# Nanobody substitutions at the HicA toxin interface

Target, the HicA toxin of a toxin-antitoxin system: MSVQKRKRELLRLAQAICPAATIEHSGHHLQITIRGPNGSRKVFCASTAGDHRDTKNIKRDILGAARATGLIAVNNNDRT

Starting nanobody, numbered sequentially along the chain: EVQLVESGGGLVQAGGSLRLSCVASGITIGDDINAWYRQPPGNERDWVATIVDDGTVLADSVKGRFTVSRDNAKNTLYLQMNSLEPEDTATYYCWDSEADIWGQGTLVTVSS

Predicted starting complex, target first:
């Protein structure tokens, strides 16, 4: 899988949560910027194609960034 | 085989309501990132709403009118659409992030 295809796939994943998300090639890594009401966060991953476990880690990191920036609304009324 | 099948589309008057369903097979949607997109006639596919384990994210254009939910027992994703406007006319697609697949889509037409 080419770096260009990997960038498109990762951007689609990020933009499903954060429409303003961007992705840049930075050295040996891809840098995904997640932007929300409480600021922005960067998620880093390898620029070369990884296996399916790599994608699960990236998904977890994107969700963590989305929570940290306030994009995801909590659906239950659990305490803070 | 992994498959998503959308249903519930149709013709509705402006101000009306409609609930779309997306039934998944070959995957479990309850622990995944799932989304609804829509493609207005002659336009590109636009993001509408996303559901994760602990929250939802909605596009500004549908916030307050649409609600996304899941029923894990039925392995089904829902989109509740209220206060529909003609601008909501589109083919609606569900998407699963793990499989990176789309359904065939279900057409929603909102008339004034």
């Amino acid at each position: 899988m080419s770096v260009q295809k990997r960038k498109r796939e990762l951007l689609r994943l990020a933009q499903a949560i954060c429409p303003a998300a961007t992705i840049e090639h930075s050295g040996h890594h891809l840098q995904i910027t997640i932007r929300g009401p409480n600021g922005s966060r960067k998620v880093f991953c390898a620029s070369t194609a990884g296996d399916h476990r790599d994608t699960k880690n990236i998904k977890r990191d994107i969700l963590g960034a989305a929570r940290a920036t306030g994009l995801i609304a909590v659906n239950n009324n659990d305490r803070t | 085989e992994v498959q998503l099948v959308e249903s519930g589309g149709g013709l509705v008057q402006a101000g009306g309501s409609l609930r779309l369903s997306c039934v998944a097979s070959g995957i479990t949607i309850g622990d995944d990132i799932n989304a609804w997109y829509r493609q207005p006639p002659g336009n590109e596919r636009d993001w509408v709403a996303t559901i994760v384990d602990d929250g939802t994210v909605l596009a500004d254009s549908v916030k307050g009118r649409f609600t996304v939910s899941r029923d894990n027992a039925k392995n089904t994703l829902y989109l509740q659409m209220n206060s529909l406007e003609p601008e909501d006319t589109a083919t609606y697609y569900c998407w699963d992030s793990e499989a990176d697949i789309w359904g065939q889509g279900t057409l929603v037409t909102v008339s004034s």

None of these binders was made or assayed, and all structures and outcomes are predictions.

## The CDR loops and the target's charged helices

The first mutant, I33L+S97K, had much lower predicted affinity than the starting design, which served as the baseline. I33 in CDR1 had rested against target K59 and L63, while S97 in CDR3 had only grazed target L13 and K59. The mutant could not be placed reliably, so its contacts were unknown, but a lysine near target K59 may have been repelled.

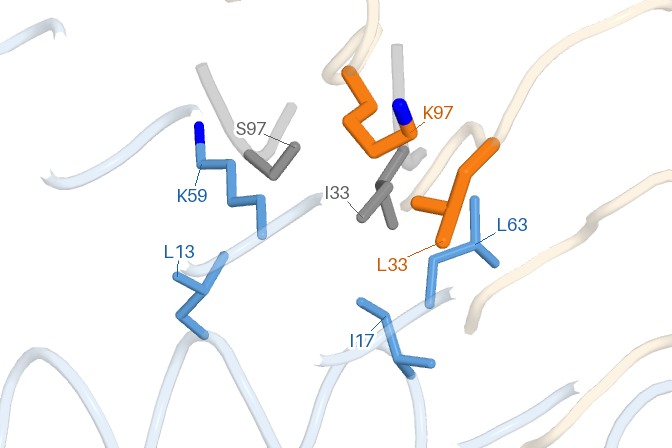
I33L+S97K near target L13, I17, K59 and L63, with old side chains in gray, new ones in orange and target residues in blue. The close-ups each come from a single predicted structure, whose polar contacts are dashed; the text goes by what most predictions agree on, which may be fewer bonds.

G55L+E98W was predicted to destabilize the complex severely. G55 in CDR2 had lightly touched target I72, A73 and N75, and E98 in CDR3 had formed a salt bridge with target K59. No dependable pose emerged, possibly because there was too little room for one or both of the larger side chains.

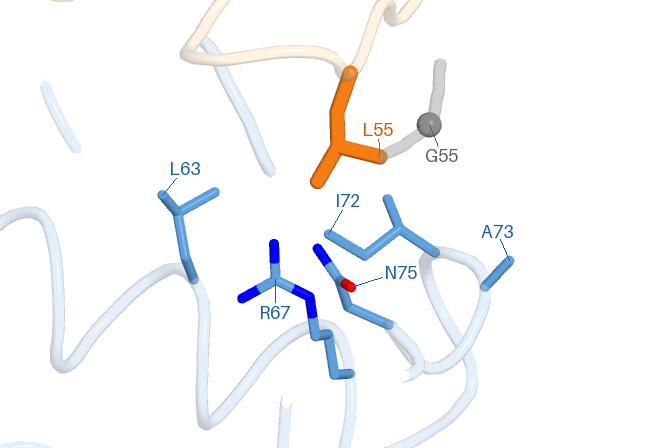
G55L beside target R67, I72, A73 and N75.

With I33V+D100I, predicted binding was greatly reduced. Valine shortened the binder side chain lying against target K59 and L63. Isoleucine removed a CDR3 carboxylate that had paired with target R12, despite the nearby like charge of target E9. These losses may have outweighed any relief from repulsion, though the mutant's position was unresolved.

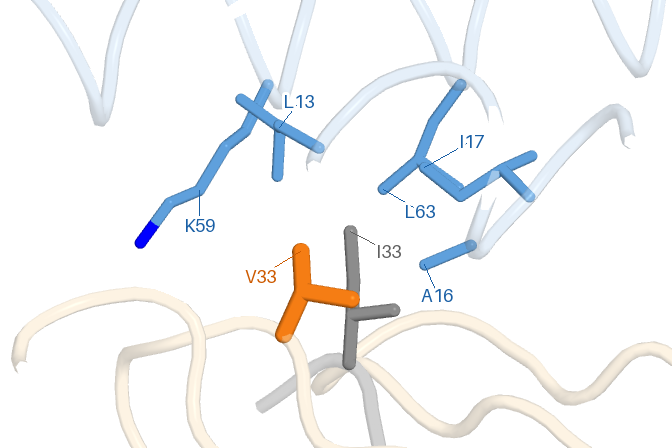
I33V among target L13, A16, I17, K59 and L63.

Predicted affinity was lower for D54N+D100N. Binder D54 in CDR2 and D100 had made salt bridges with target R67 and R12, respectively. Asparagine keeps roughly the shape of aspartate without its charge, so weaker attraction to the arginines was plausible, but there was no trustworthy pose to check.

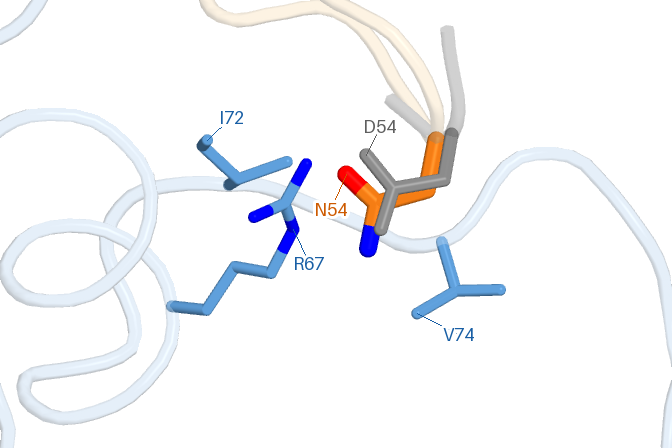
D54N overlaid on the baseline pose, near target R67, I72 and V74.

S97Y+E98F improved predicted binding and became the baseline. Where serine had made little contact, binder Y97 lay against target R12, L13 and A16 and formed a backbone hydrogen bond with R12. Binder F98 gave up the salt bridge to target K59 and found no steady partner. This suggested a benefit from the tyrosine ring covering the helix, although neither substitution was tried alone.

The nanobody also shifted. Its I33 moved from target K59 and L63 to A16, its D53 replaced D32 as the salt-bridge partner of target K59, and its V57 gained contact with target L71.

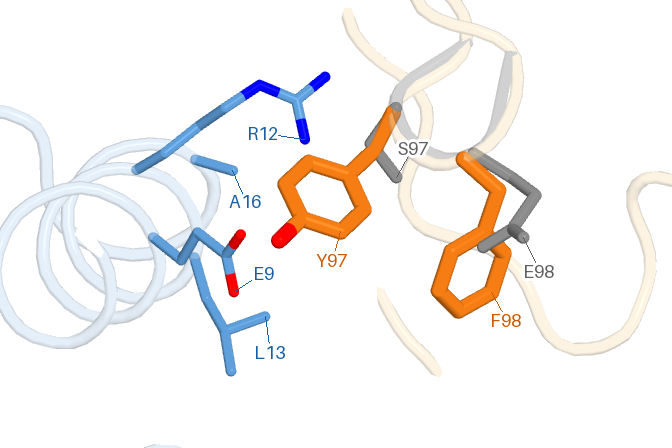
S97Y+E98F near target E9, R12, L13 and A16, with the old binder overlaid on the new pose.

## CDR2 near target L63 and CDR3 near target R12

V52Y+Y97M sharply reduced predicted binding relative to this new baseline. V52 in CDR2 had nestled against target I17 and L63, where tyrosine may have been too large. Methionine also took away the binder's flat ring over target R12, L13 and A16. The model settled on no clear arrangement.

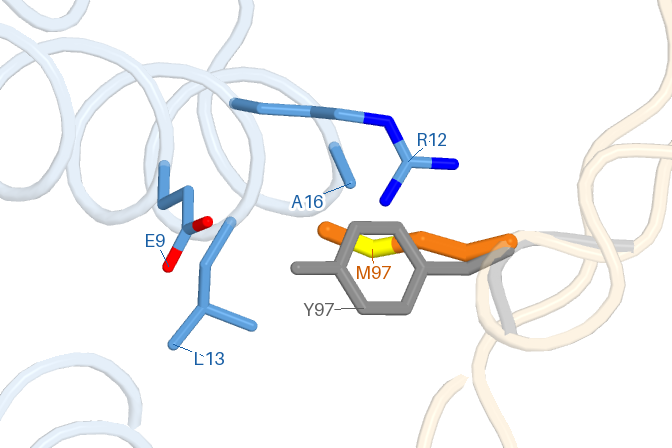
Y97M superimposed on the baseline pose, beside target R12, L13 and A16.

For Y97S+D100L, predicted affinity was far lower. Binder Y97 and D100 had both engaged target R12, the aspartate through packing as well as a salt bridge. The new contacts were undetermined, but a small serine and an uncharged leucine seemed poorly equipped to hold that arginine.

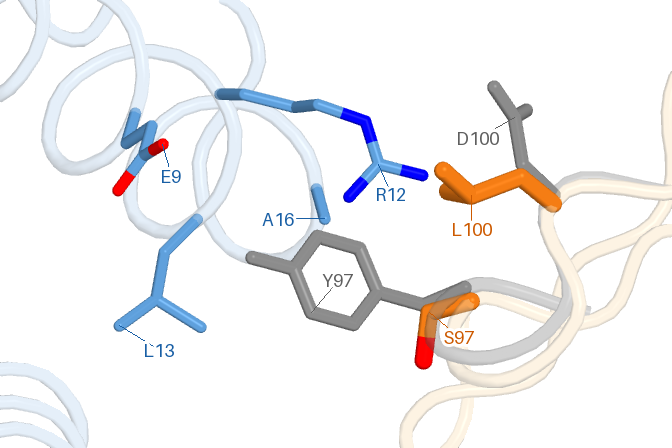
Y97S+D100L laid over the baseline pose, with target E9, R12, L13 and A16.

V52R+T56L was predicted to be strongly destabilizing. In CDR2, T56 had only skimmed target L71, I72 and A73, whereas V52 had met the hydrophobic side chains of target I17 and L63. A long, charged arginine probably suited that patch badly, although no credible pose was available to show it.

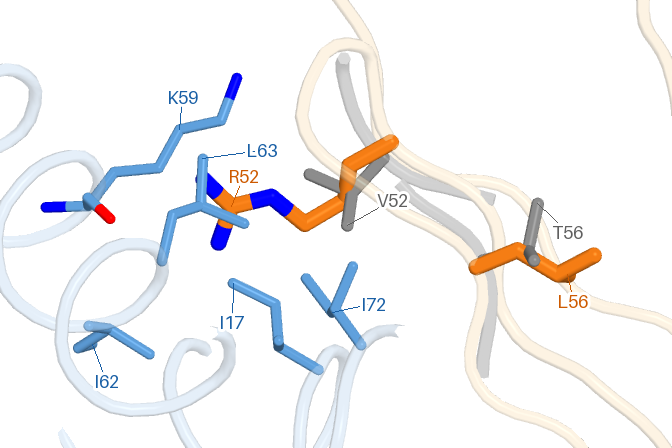
V52R+T56L overlaid on the baseline pose, near target I17, K59, L63 and I72.

The mutant D53A+W95N showed a large reduction in predicted binding. D53 in CDR2 had paired with target K59 and leaned on L63, and W95 in CDR3 had covered target A16. Losing the charge, the broad ring or both could explain why the binder no longer had a well-defined position.

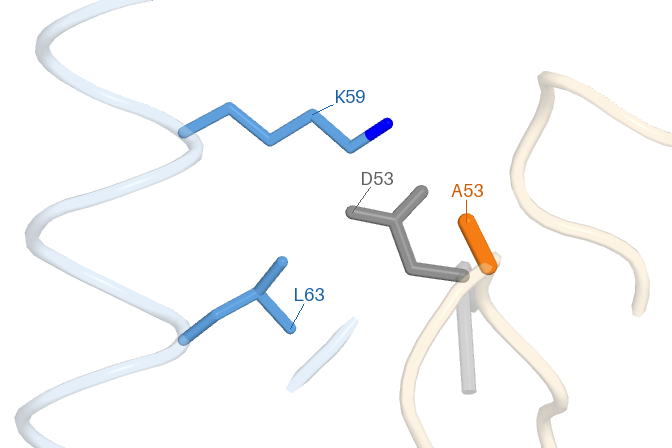
D53A on the baseline pose, next to target K59 and L63.

Y97H+D100N gave much lower predicted affinity. Histidine offered a smaller, more polar ring to target R12, L13 and A16, and asparagine could not keep the salt bridge to R12. The pose was uncertain, but even this fairly conservative pair appeared to weaken the hold of CDR3.

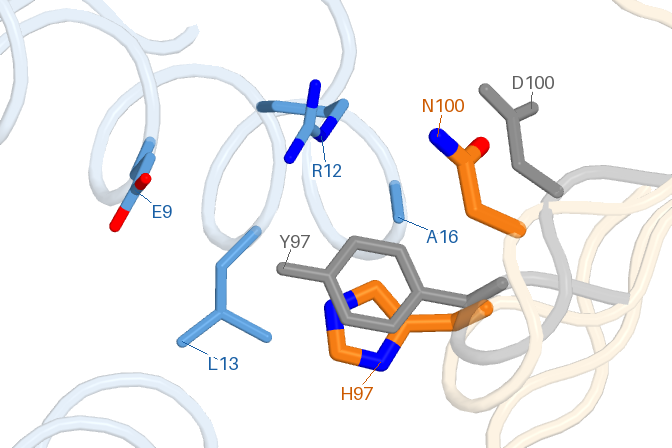
Y97H+D100N facing target E9, R12, L13 and A16.

With N34T+Y97S, the complex was predicted to be far less stable. N34 in CDR1 had made no persistent target contact, so the loss of the ring over target R12, L13 and A16 was the likelier cause. Without a reliable pose, an indirect effect of the threonine remained possible.

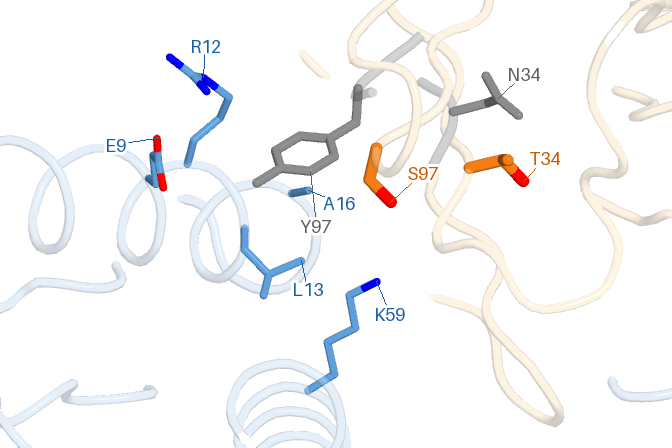
N34T+Y97S with target R12, L13, A16 and K59.

Y97S+D100N greatly reduced predicted binding. It removed both the binder's ring on the helix and its charge opposite target R12, and yielded no convincing placement. The result again suggested that this part of CDR3 anchored the complex.

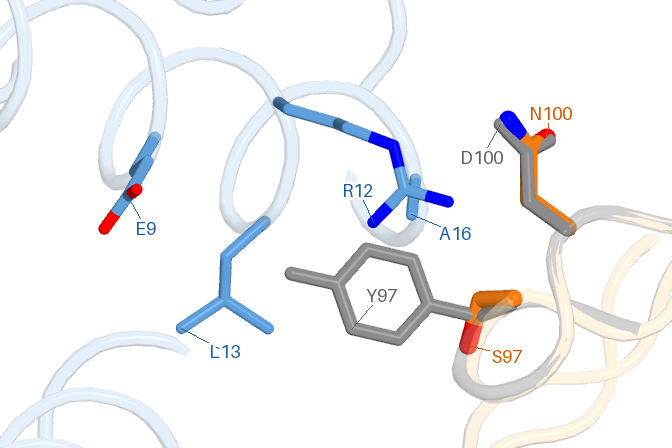
Y97S+D100N superimposed on the baseline pose, near target E9, R12, L13 and A16.

Predicted affinity for T50M+D100N was far below the baseline's. T50 in CDR2 had hydrogen-bonded to the backbone of target A16, and methionine is longer and lacks a hydroxyl. The mutant's orientation was unclear, and any cost at this position could not be separated from the loss of the salt bridge to target R12.

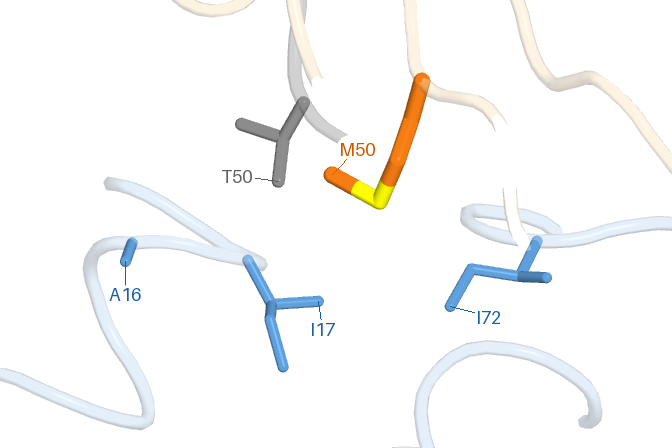
T50M beside target A16, I17 and I72.

## The target's L71–I72 loop and neighboring helices

G55S+F98K was predicted to stabilize the complex, and both substitutions entered the baseline. Glycine had scarcely reached target I72, whereas binder S55 sat against it and hydrogen-bonded to target R67, which lost its salt bridge with binder D54. Binder K98 only brushed target R12. The serine's new contacts may have helped, as may replacing an unengaged phenylalanine with a side chain better suited to solvent.

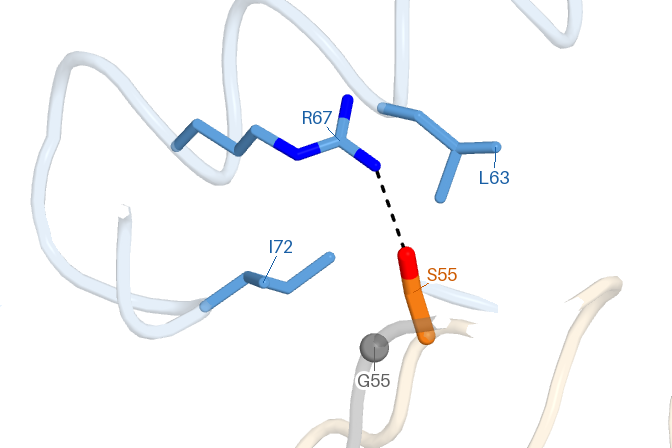
G55S with target L63, R67 and I72.

V52Y+Y97W left predicted binding much reduced. Both substitutions enlarged binder residues already in contact, V52 with target I17 and L63, and Y97 with target R12, L13 and A16. Crowding at either site was a reasonable guess, though the complex could not be modelled with confidence.

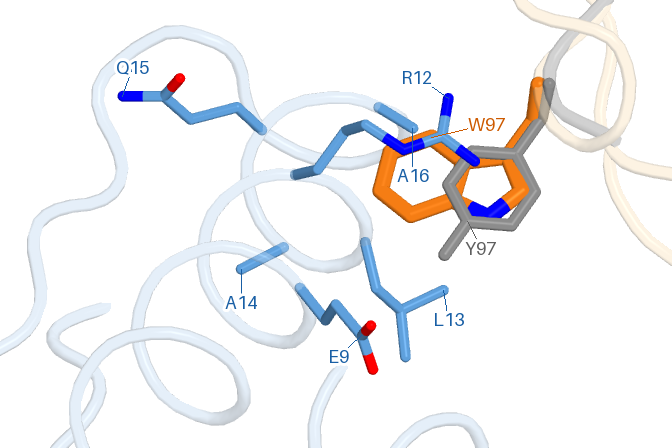
Y97W overlaid on the baseline pose, along target E9 and R12 through A16.

N34T+V57A had higher predicted affinity and was carried forward. Binder T34, like the asparagine before it, made no lasting target contact. In CDR2, alanine kept the valine's contact with target L71 but not with I72. Framework W47 gained contact with target L71, while binder T50 lost its hydrogen bond to target A16. These exchanges did not clearly explain the improvement.

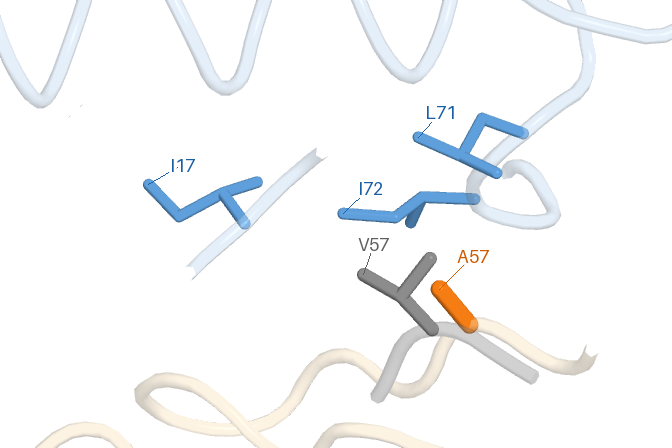
V57A near target I17, L71 and I72.

## The whole interface

The best design combined N34T+G55S+V57A+S97Y+E98K, with a confidently modelled interface and much higher predicted affinity than the starting nanobody.

Its sequence: EVQLVESGGGLVQAGGSLRLSCVASGITIGDDITAWYRQPPGNERDWVATIVDDSTALADSVKGRFTVSRDNAKNTLYLQMNSLEPEDTATYYCWDYKADIWGQGTLVTVSS

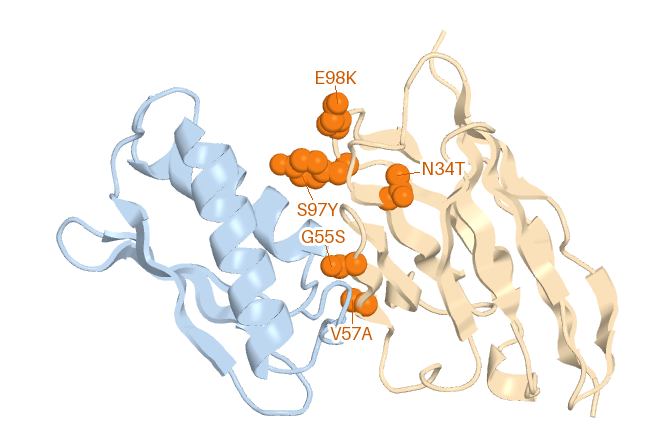
The final complex, with the target in pale blue, the binder in pale orange and side chains that differ from the start as orange spheres.

The predictions favored tyrosine at binder position 97 over target R12, L13 and A16, flanked by hydrophobic contacts from binder W95 to target A16 and from binder I33 to target A16 and I17. Binder aspartates at 53 and 100 paired with target K59 and R12, respectively. CDR2 did best with compact side chains: valine at 52 against target I17 and L63, a hydrogen-bonding serine at 55 by target R67 and I72, and alanine at 57 against target L71. Framework W47 covered target P19 and L71.

The predictions disfavored mutants that replaced binder Y97, removed the charge at 100, put a bulky or charged residue at 52, or gave up D53 and W95 together. The binder's original salt bridges from D32, D54 and E98 were dispensable in the modelled complex. Because every mutant carried two substitutions, the preference at any single position remained an inference.